Scientist: The target is Replication factor A protein 3 from sordariomyceta, possibly just one domain of it. Its sequence is: MAEQMSTPRITAPYLDNFVGRVIMLVGKVTQLRGDQATLDSDGTVTVLLNRDAHLANGNSVQVIGKVNPDLTIKVLTSRDLGNSVDFGLYSSVVEATHRHSSIFVGN

The starting design is an 81-residue minibinder: SNLMAEMLEQILQFAITGKSKTDEEIVVEVIELVYVDVLKNKKKTKKEKKEFKKEFKKIVEKYRKEMSKDLLIMIEEIMKQ

Where does it sit?

Colleague: Its first two helices cover a largely hydrophobic surface that includes the target's Leu89, Tyr90, Val93, Ile103 and Phe104, with Arg9 and Arg79 nearby. All structures and binding effects here are computed, and only experiments could confirm them.

Scientist: The first candidate changes the binder's methionine 4 to phenylalanine, methionine 7 to isoleucine and glutamine 10 to aspartate. What happens?

Colleague: Originally, Met4 touches target Leu89, Met7 touches target Arg9, Tyr90 and Val93, and Gln10 hydrogen-bonds to that arginine. The predicted effect is strongly positive, so this becomes the reference, the design that mutations are made in and compared with. Phe4 spans target Asp86, Leu89 and Tyr90, Ile7 keeps only target Arg9, and Asp10 forms a salt bridge with it. Broader packing and charge pairing may both help, though this candidate cannot separate them.

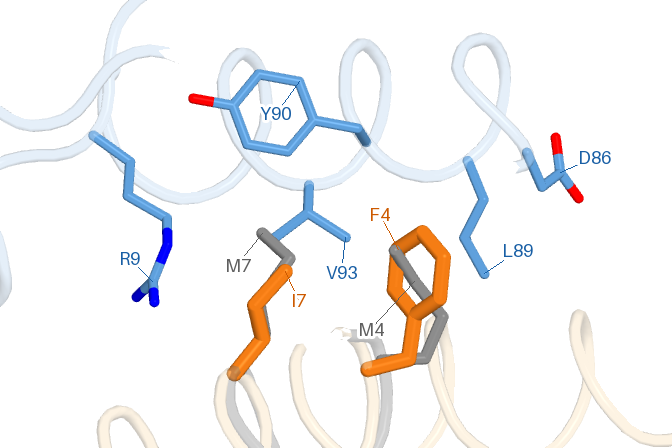
Methionine 7 to isoleucine and methionine 4 to phenylalanine, old side chains gray and new orange, with target Arg9, Leu89 and Tyr90 in blue. These views use one predicted model apiece and draw its polar contacts as dashes; the text goes by what most predictions agree on, which may be fewer bonds.

Scientist: What about phenylalanine 4 to lysine, replacing the ring against target Asp86, Leu89 and Tyr90?

Colleague: That has a large negative predicted effect. The binder cannot be placed reliably, probably because a charged chain substitutes poorly for a ring on this mostly nonpolar patch.

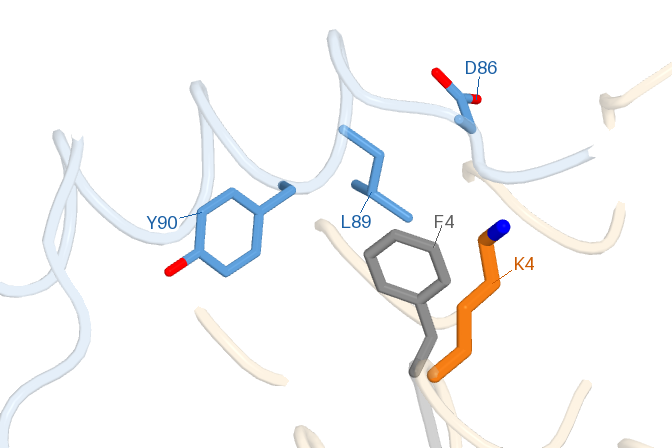
Phenylalanine 4 to lysine, beside target Asp86, Leu89 and Tyr90.

Scientist: And leucine 3 to alanine, aspartate 23 to asparagine and glutamate 66 to arginine together?

Colleague: Leu3 rests on target Val26 and Asp23 on target Ile103, while Glu66, in the third helix, has no lasting contact. The predicted effect is strongly negative. Ala3 loses its contact, Asn23 keeps its own, and Arg66 gains none. Lost leucine packing is a plausible cause, but it is not isolated.

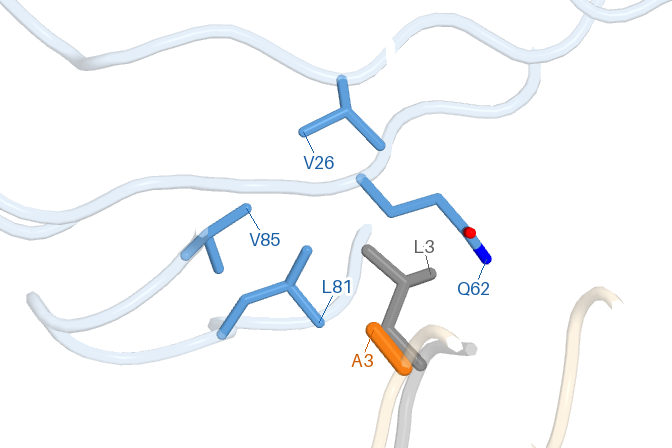
Leucine 3 to alanine, near target Val26 and Leu81.

Scientist: Suppose we combine phenylalanine 4 to leucine, aspartate 10 to serine and lysine 19 to tyrosine?

Colleague: Phe4 covers the target's Leu89 patch, Asp10 pairs with target Arg9, and Lys19, in a loop, grazes target Ile103. Together they have a strongly negative predicted effect. Leu4 reaches only Leu89, Ser10 hardly meets Arg9, and Tyr19 brushes target Met1. Binder Val30 and Val34 also lose target Ala96 and Val93, respectively. Reduced packing and the missing salt bridge may both contribute.

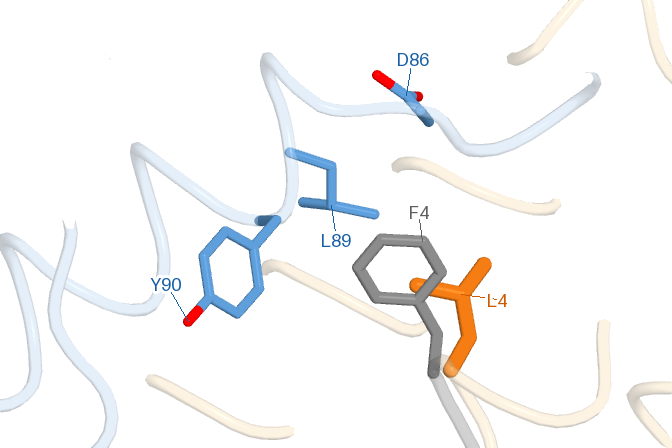
Phenylalanine 4 to leucine, with target Asp86, Leu89 and Tyr90.

Scientist: How about glutamate 6 to aspartate, aspartate 10 to methionine and threonine 17 to glutamine?

Colleague: Glu6 pairs with target Arg79 and Asp10 with target Arg9, while Thr17 has no steady partner. The predicted effect is negative and large. Asp6 keeps its salt bridge, Met10 lies against target Met24, Gln17 stays unengaged, and binder Ser1 gains a hydrogen bond to target Arg79. Losing the charge at position 10 seems the likeliest cost, though the other mutations could matter.

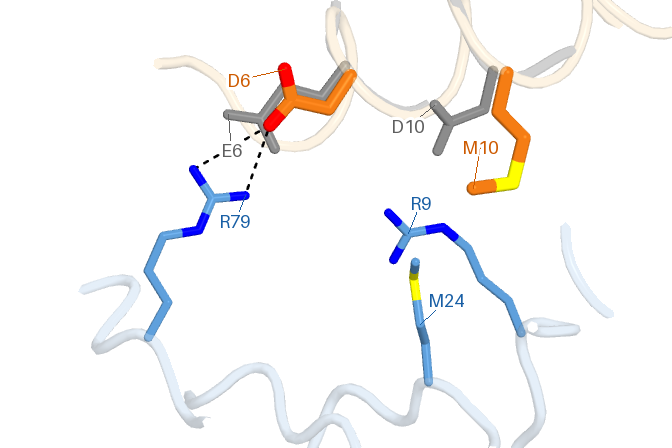
Aspartate 10 to methionine and glutamate 6 to aspartate, with target Arg9, Met24 and Arg79.

Scientist: Binder Ile7 touches target Arg9. What does reverting isoleucine 7 to methionine do alone?

Colleague: Its predicted effect is negative. Methionine keeps Arg9 and regains target Tyr90 and Val93, so the contacts don't explain it. Perhaps its flexible chain costs more to hold still.

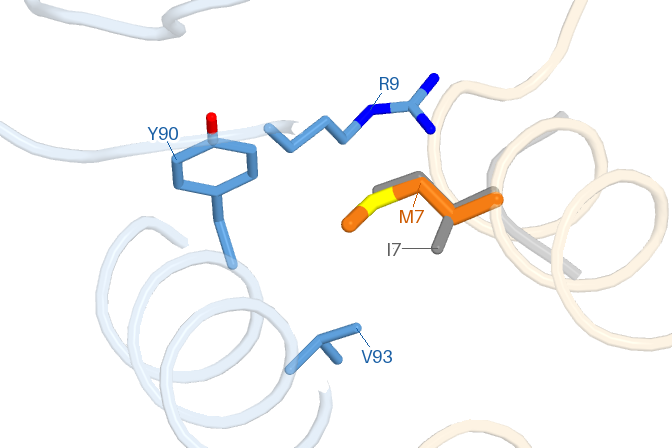
Isoleucine 7 to methionine, near target Arg9, Tyr90 and Val93.

Scientist: In the binder's second helix, Ile26 meets target His100 and Ile103. What of isoleucine 26 to valine?

Colleague: This gives a negative predicted effect. Valine keeps both partners, but binder Val30 loses target Ala96, suggesting that the shorter side chain alters how the helix sits.

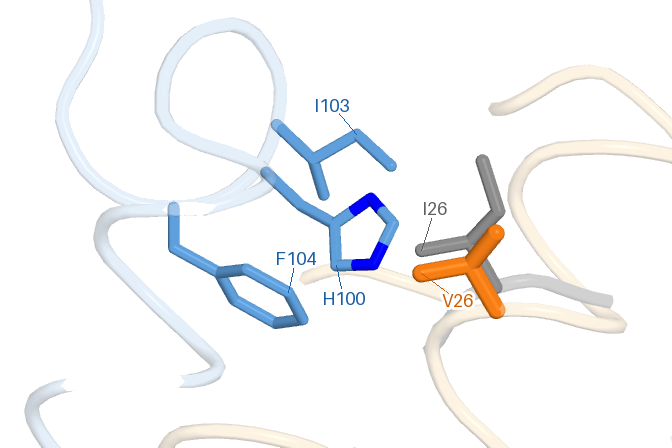
Isoleucine 26 to valine, beside target His100, Ile103 and Phe104.

Scientist: And isoleucine 7 to leucine, at the contact with target Arg9?

Colleague: The predicted effect is strongly negative. Leu7 touches target Arg9 and Tyr90, while binder Phe4 loses that tyrosine. Moving the side chain's branch point may crowd the neighboring ring.

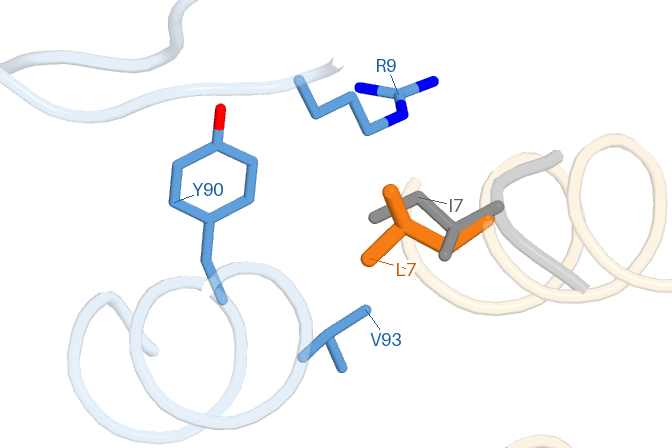
Isoleucine 7 to leucine, with target Arg9, Tyr90 and Val93.

Scientist: Binder Asp10 forms a salt bridge with target Arg9. What follows from aspartate 10 to leucine?

Colleague: A large negative predicted effect, with no dependable binding arrangement. Leucine is similar in shape but uncharged, which points to the carboxylate and fits the candidates carrying serine or methionine here.

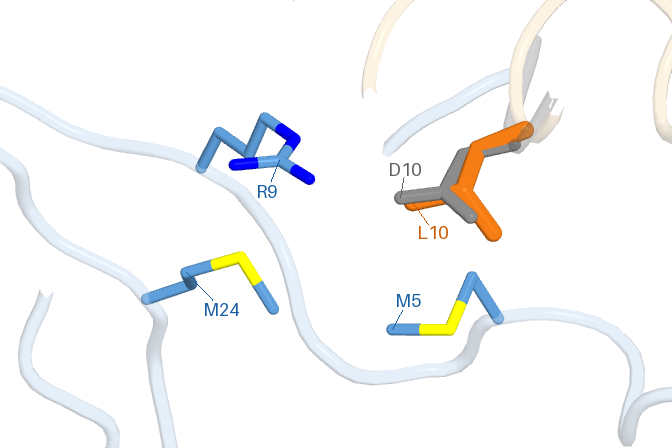
Aspartate 10 to leucine, near target Met5, Arg9 and Met24.

Scientist: Asp37, in the binder's second helix, lies against target Leu89. How does aspartate 37 to isoleucine fare?

Colleague: The predicted effect is negative. Ile37 still meets Leu89, joined by binder Val38, but binder Val30 loses target Ala96. The added bulk may shift the helix.

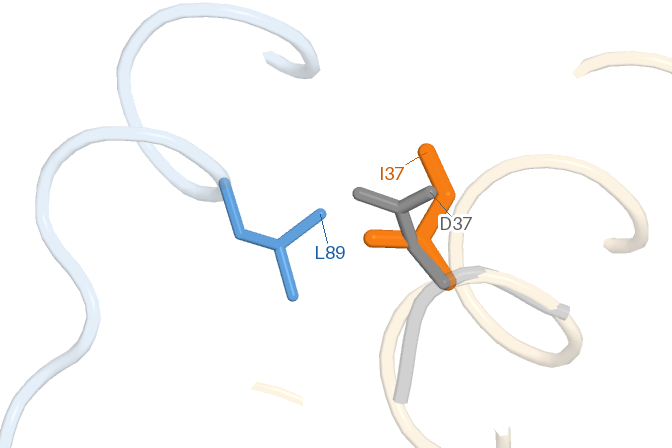
Aspartate 37 to isoleucine, beside target Leu89.

Scientist: And aspartate 37 to tyrosine, against that same leucine?

Colleague: Here the predicted effect is strongly negative. Tyr37 keeps the same partner, so contacts alone offer no explanation. There may be too little room for a ring.

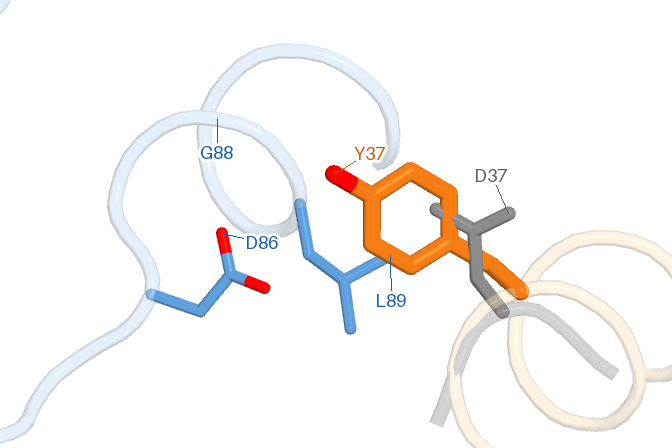
Aspartate 37 to tyrosine, with target Asp86, Gly88 and Leu89.

Scientist: What about threonine 17 to serine, in a binder loop without lasting target contact?

Colleague: It has a negative predicted effect. Serine makes no steady contact either, leaving the cause unclear.

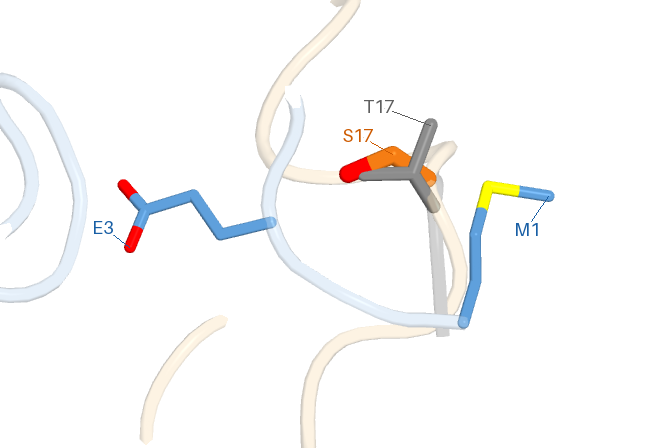
Threonine 17 to serine, with target Met1 and Glu3.

Scientist: Back at the ring against target Asp86, Leu89 and Tyr90, what does phenylalanine 4 to tryptophan do?

Colleague: The predicted effect comes out negative. Trp4 retains those partners, but binder Leu3 loses target Val26, so the larger ring may displace its neighbor.

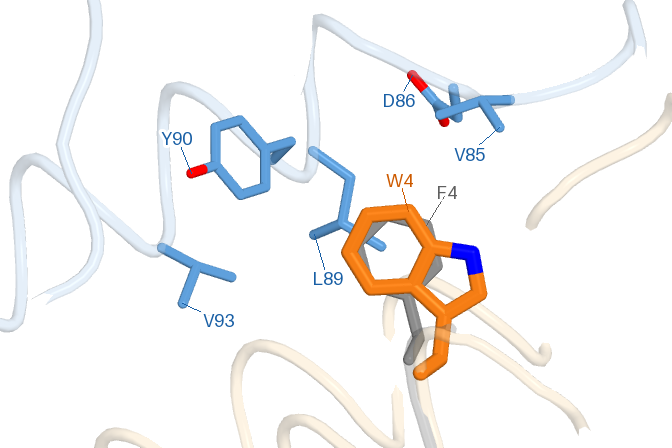
Phenylalanine 4 to tryptophan, among target Asp86, Leu89 and Tyr90.

Scientist: Ile11, in the binder's first helix, touches target Phe104. And isoleucine 11 to leucine?

Colleague: The predicted effect is positive, and this candidate becomes the reference. Leu11 touches the same ring, so the contacts don't reveal why. Leucine generally favors helices more than isoleucine does, and it may also fit more comfortably.

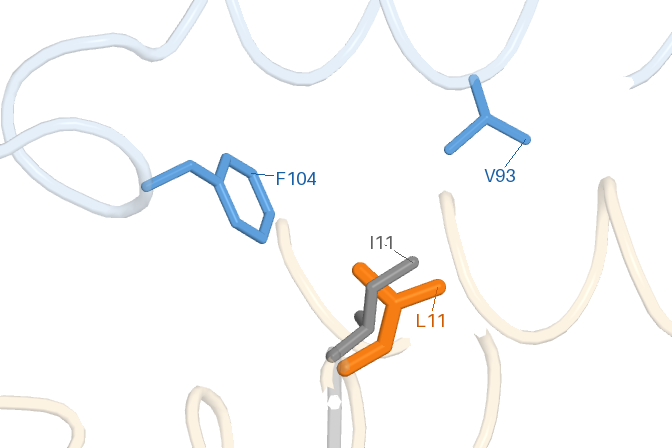
Isoleucine 11 to leucine, near target Val93 and Phe104.

Scientist: What if we combine leucine 3 to histidine, leucine 11 to arginine and valine 27 to lysine?

Colleague: Leu3 contacts target Val26, while Leu11 and Val27 share target Phe104. The combination has a strongly negative predicted effect, and the binder's placement becomes uncertain. Burying polar or charged groups against these hydrophobic residues is probably costly, though no single mutation can be blamed.

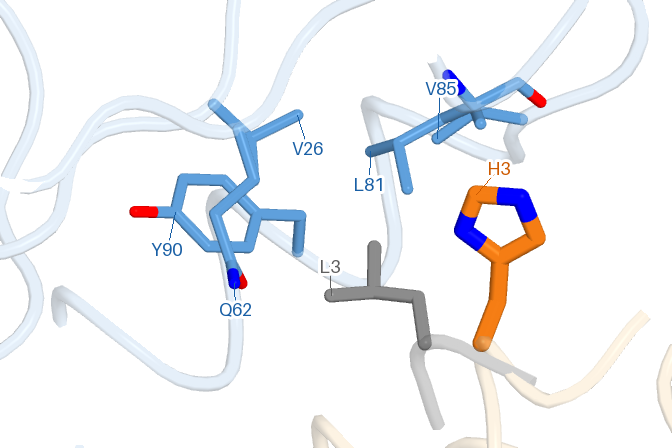
Leucine 3 to histidine, overlaid on the reference's pose, near target Val26 and Leu81.

Scientist: How about aspartate 37 to glycine, removing the side chain against target Leu89?

Colleague: With a positive predicted effect, this becomes the reference. Gly37 only grazes Leu89, while binder Leu33 gains contact with target Val93. Glycine usually destabilizes helices, but here it may let the helix settle closer, consistent with the penalties for isoleucine and tyrosine.

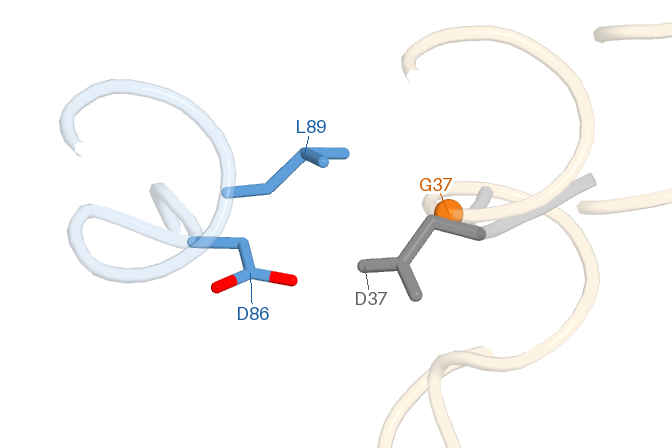
Aspartate 37 to glycine, beside target Asp86 and Leu89.

Scientist: Binder Phe14 reaches target Glu3, Gln4, Met5, Ile103 and Phe104. What of phenylalanine 14 to isoleucine?

Colleague: The predicted effect is roughly neutral, so the reference keeps phenylalanine. Ile14 retains only target Met5 and Phe104, suggesting that the ring's other contacts add little.

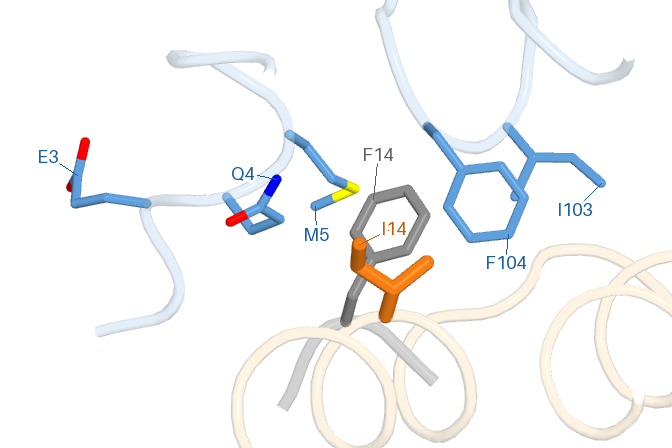
Phenylalanine 14 to isoleucine, with target Glu3, Gln4, Met5, Ile103 and Phe104.

Scientist: Which design is best overall?

Colleague: The one carrying Phe4, Ile7, Asp10, Leu11 and Gly37. It is predicted to be far better than the start, with a confidently modelled interface. Its sequence is: SNLFAEILEDLLQFAITGKSKTDEEIVVEVIELVYVGVLKNKKKTKKEKKEFKKEFKKIVEKYRKEMSKDLLIMIEEIMKQ

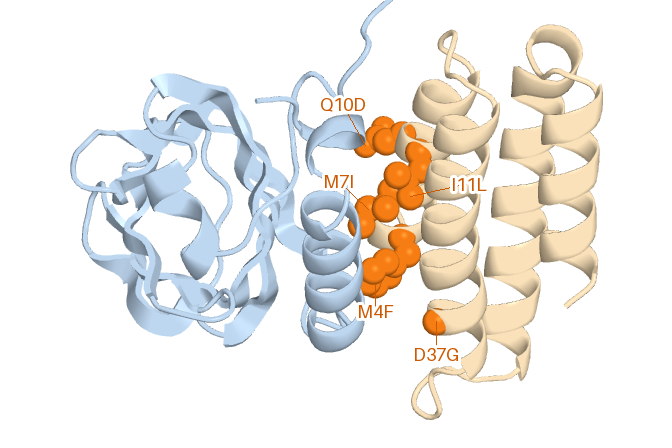
The final complex, with the target pale blue, the binder pale orange and side chains that differ from the start as orange spheres.

Scientist: So what does this target want from a binder?

Colleague: The predictions favor closely fitted hydrophobic side chains, with acids facing the target's arginines. On the binder's first helix, that means phenylalanine at 4 against target Leu89 and Tyr90, isoleucine at 7, aspartate at 10 for target Arg9, and leucine at 11 against target Phe104. Leucine at 3 and an acid at 6 probably help, though neither is varied alone, while position 14 accepts phenylalanine or isoleucine.

On the second helix, they favor isoleucine over valine at 26 and glycine at 37, with binder Val27, Val30, Leu33 and Val34 covering target Phe104 and Val93. They disfavor losing the charge at 10, adding bulk at 37 and putting charges against the hydrophobic patches. Shape appears to matter as well as hydrophobicity, since leucine is preferred to isoleucine at 11 but strongly disfavored at 7.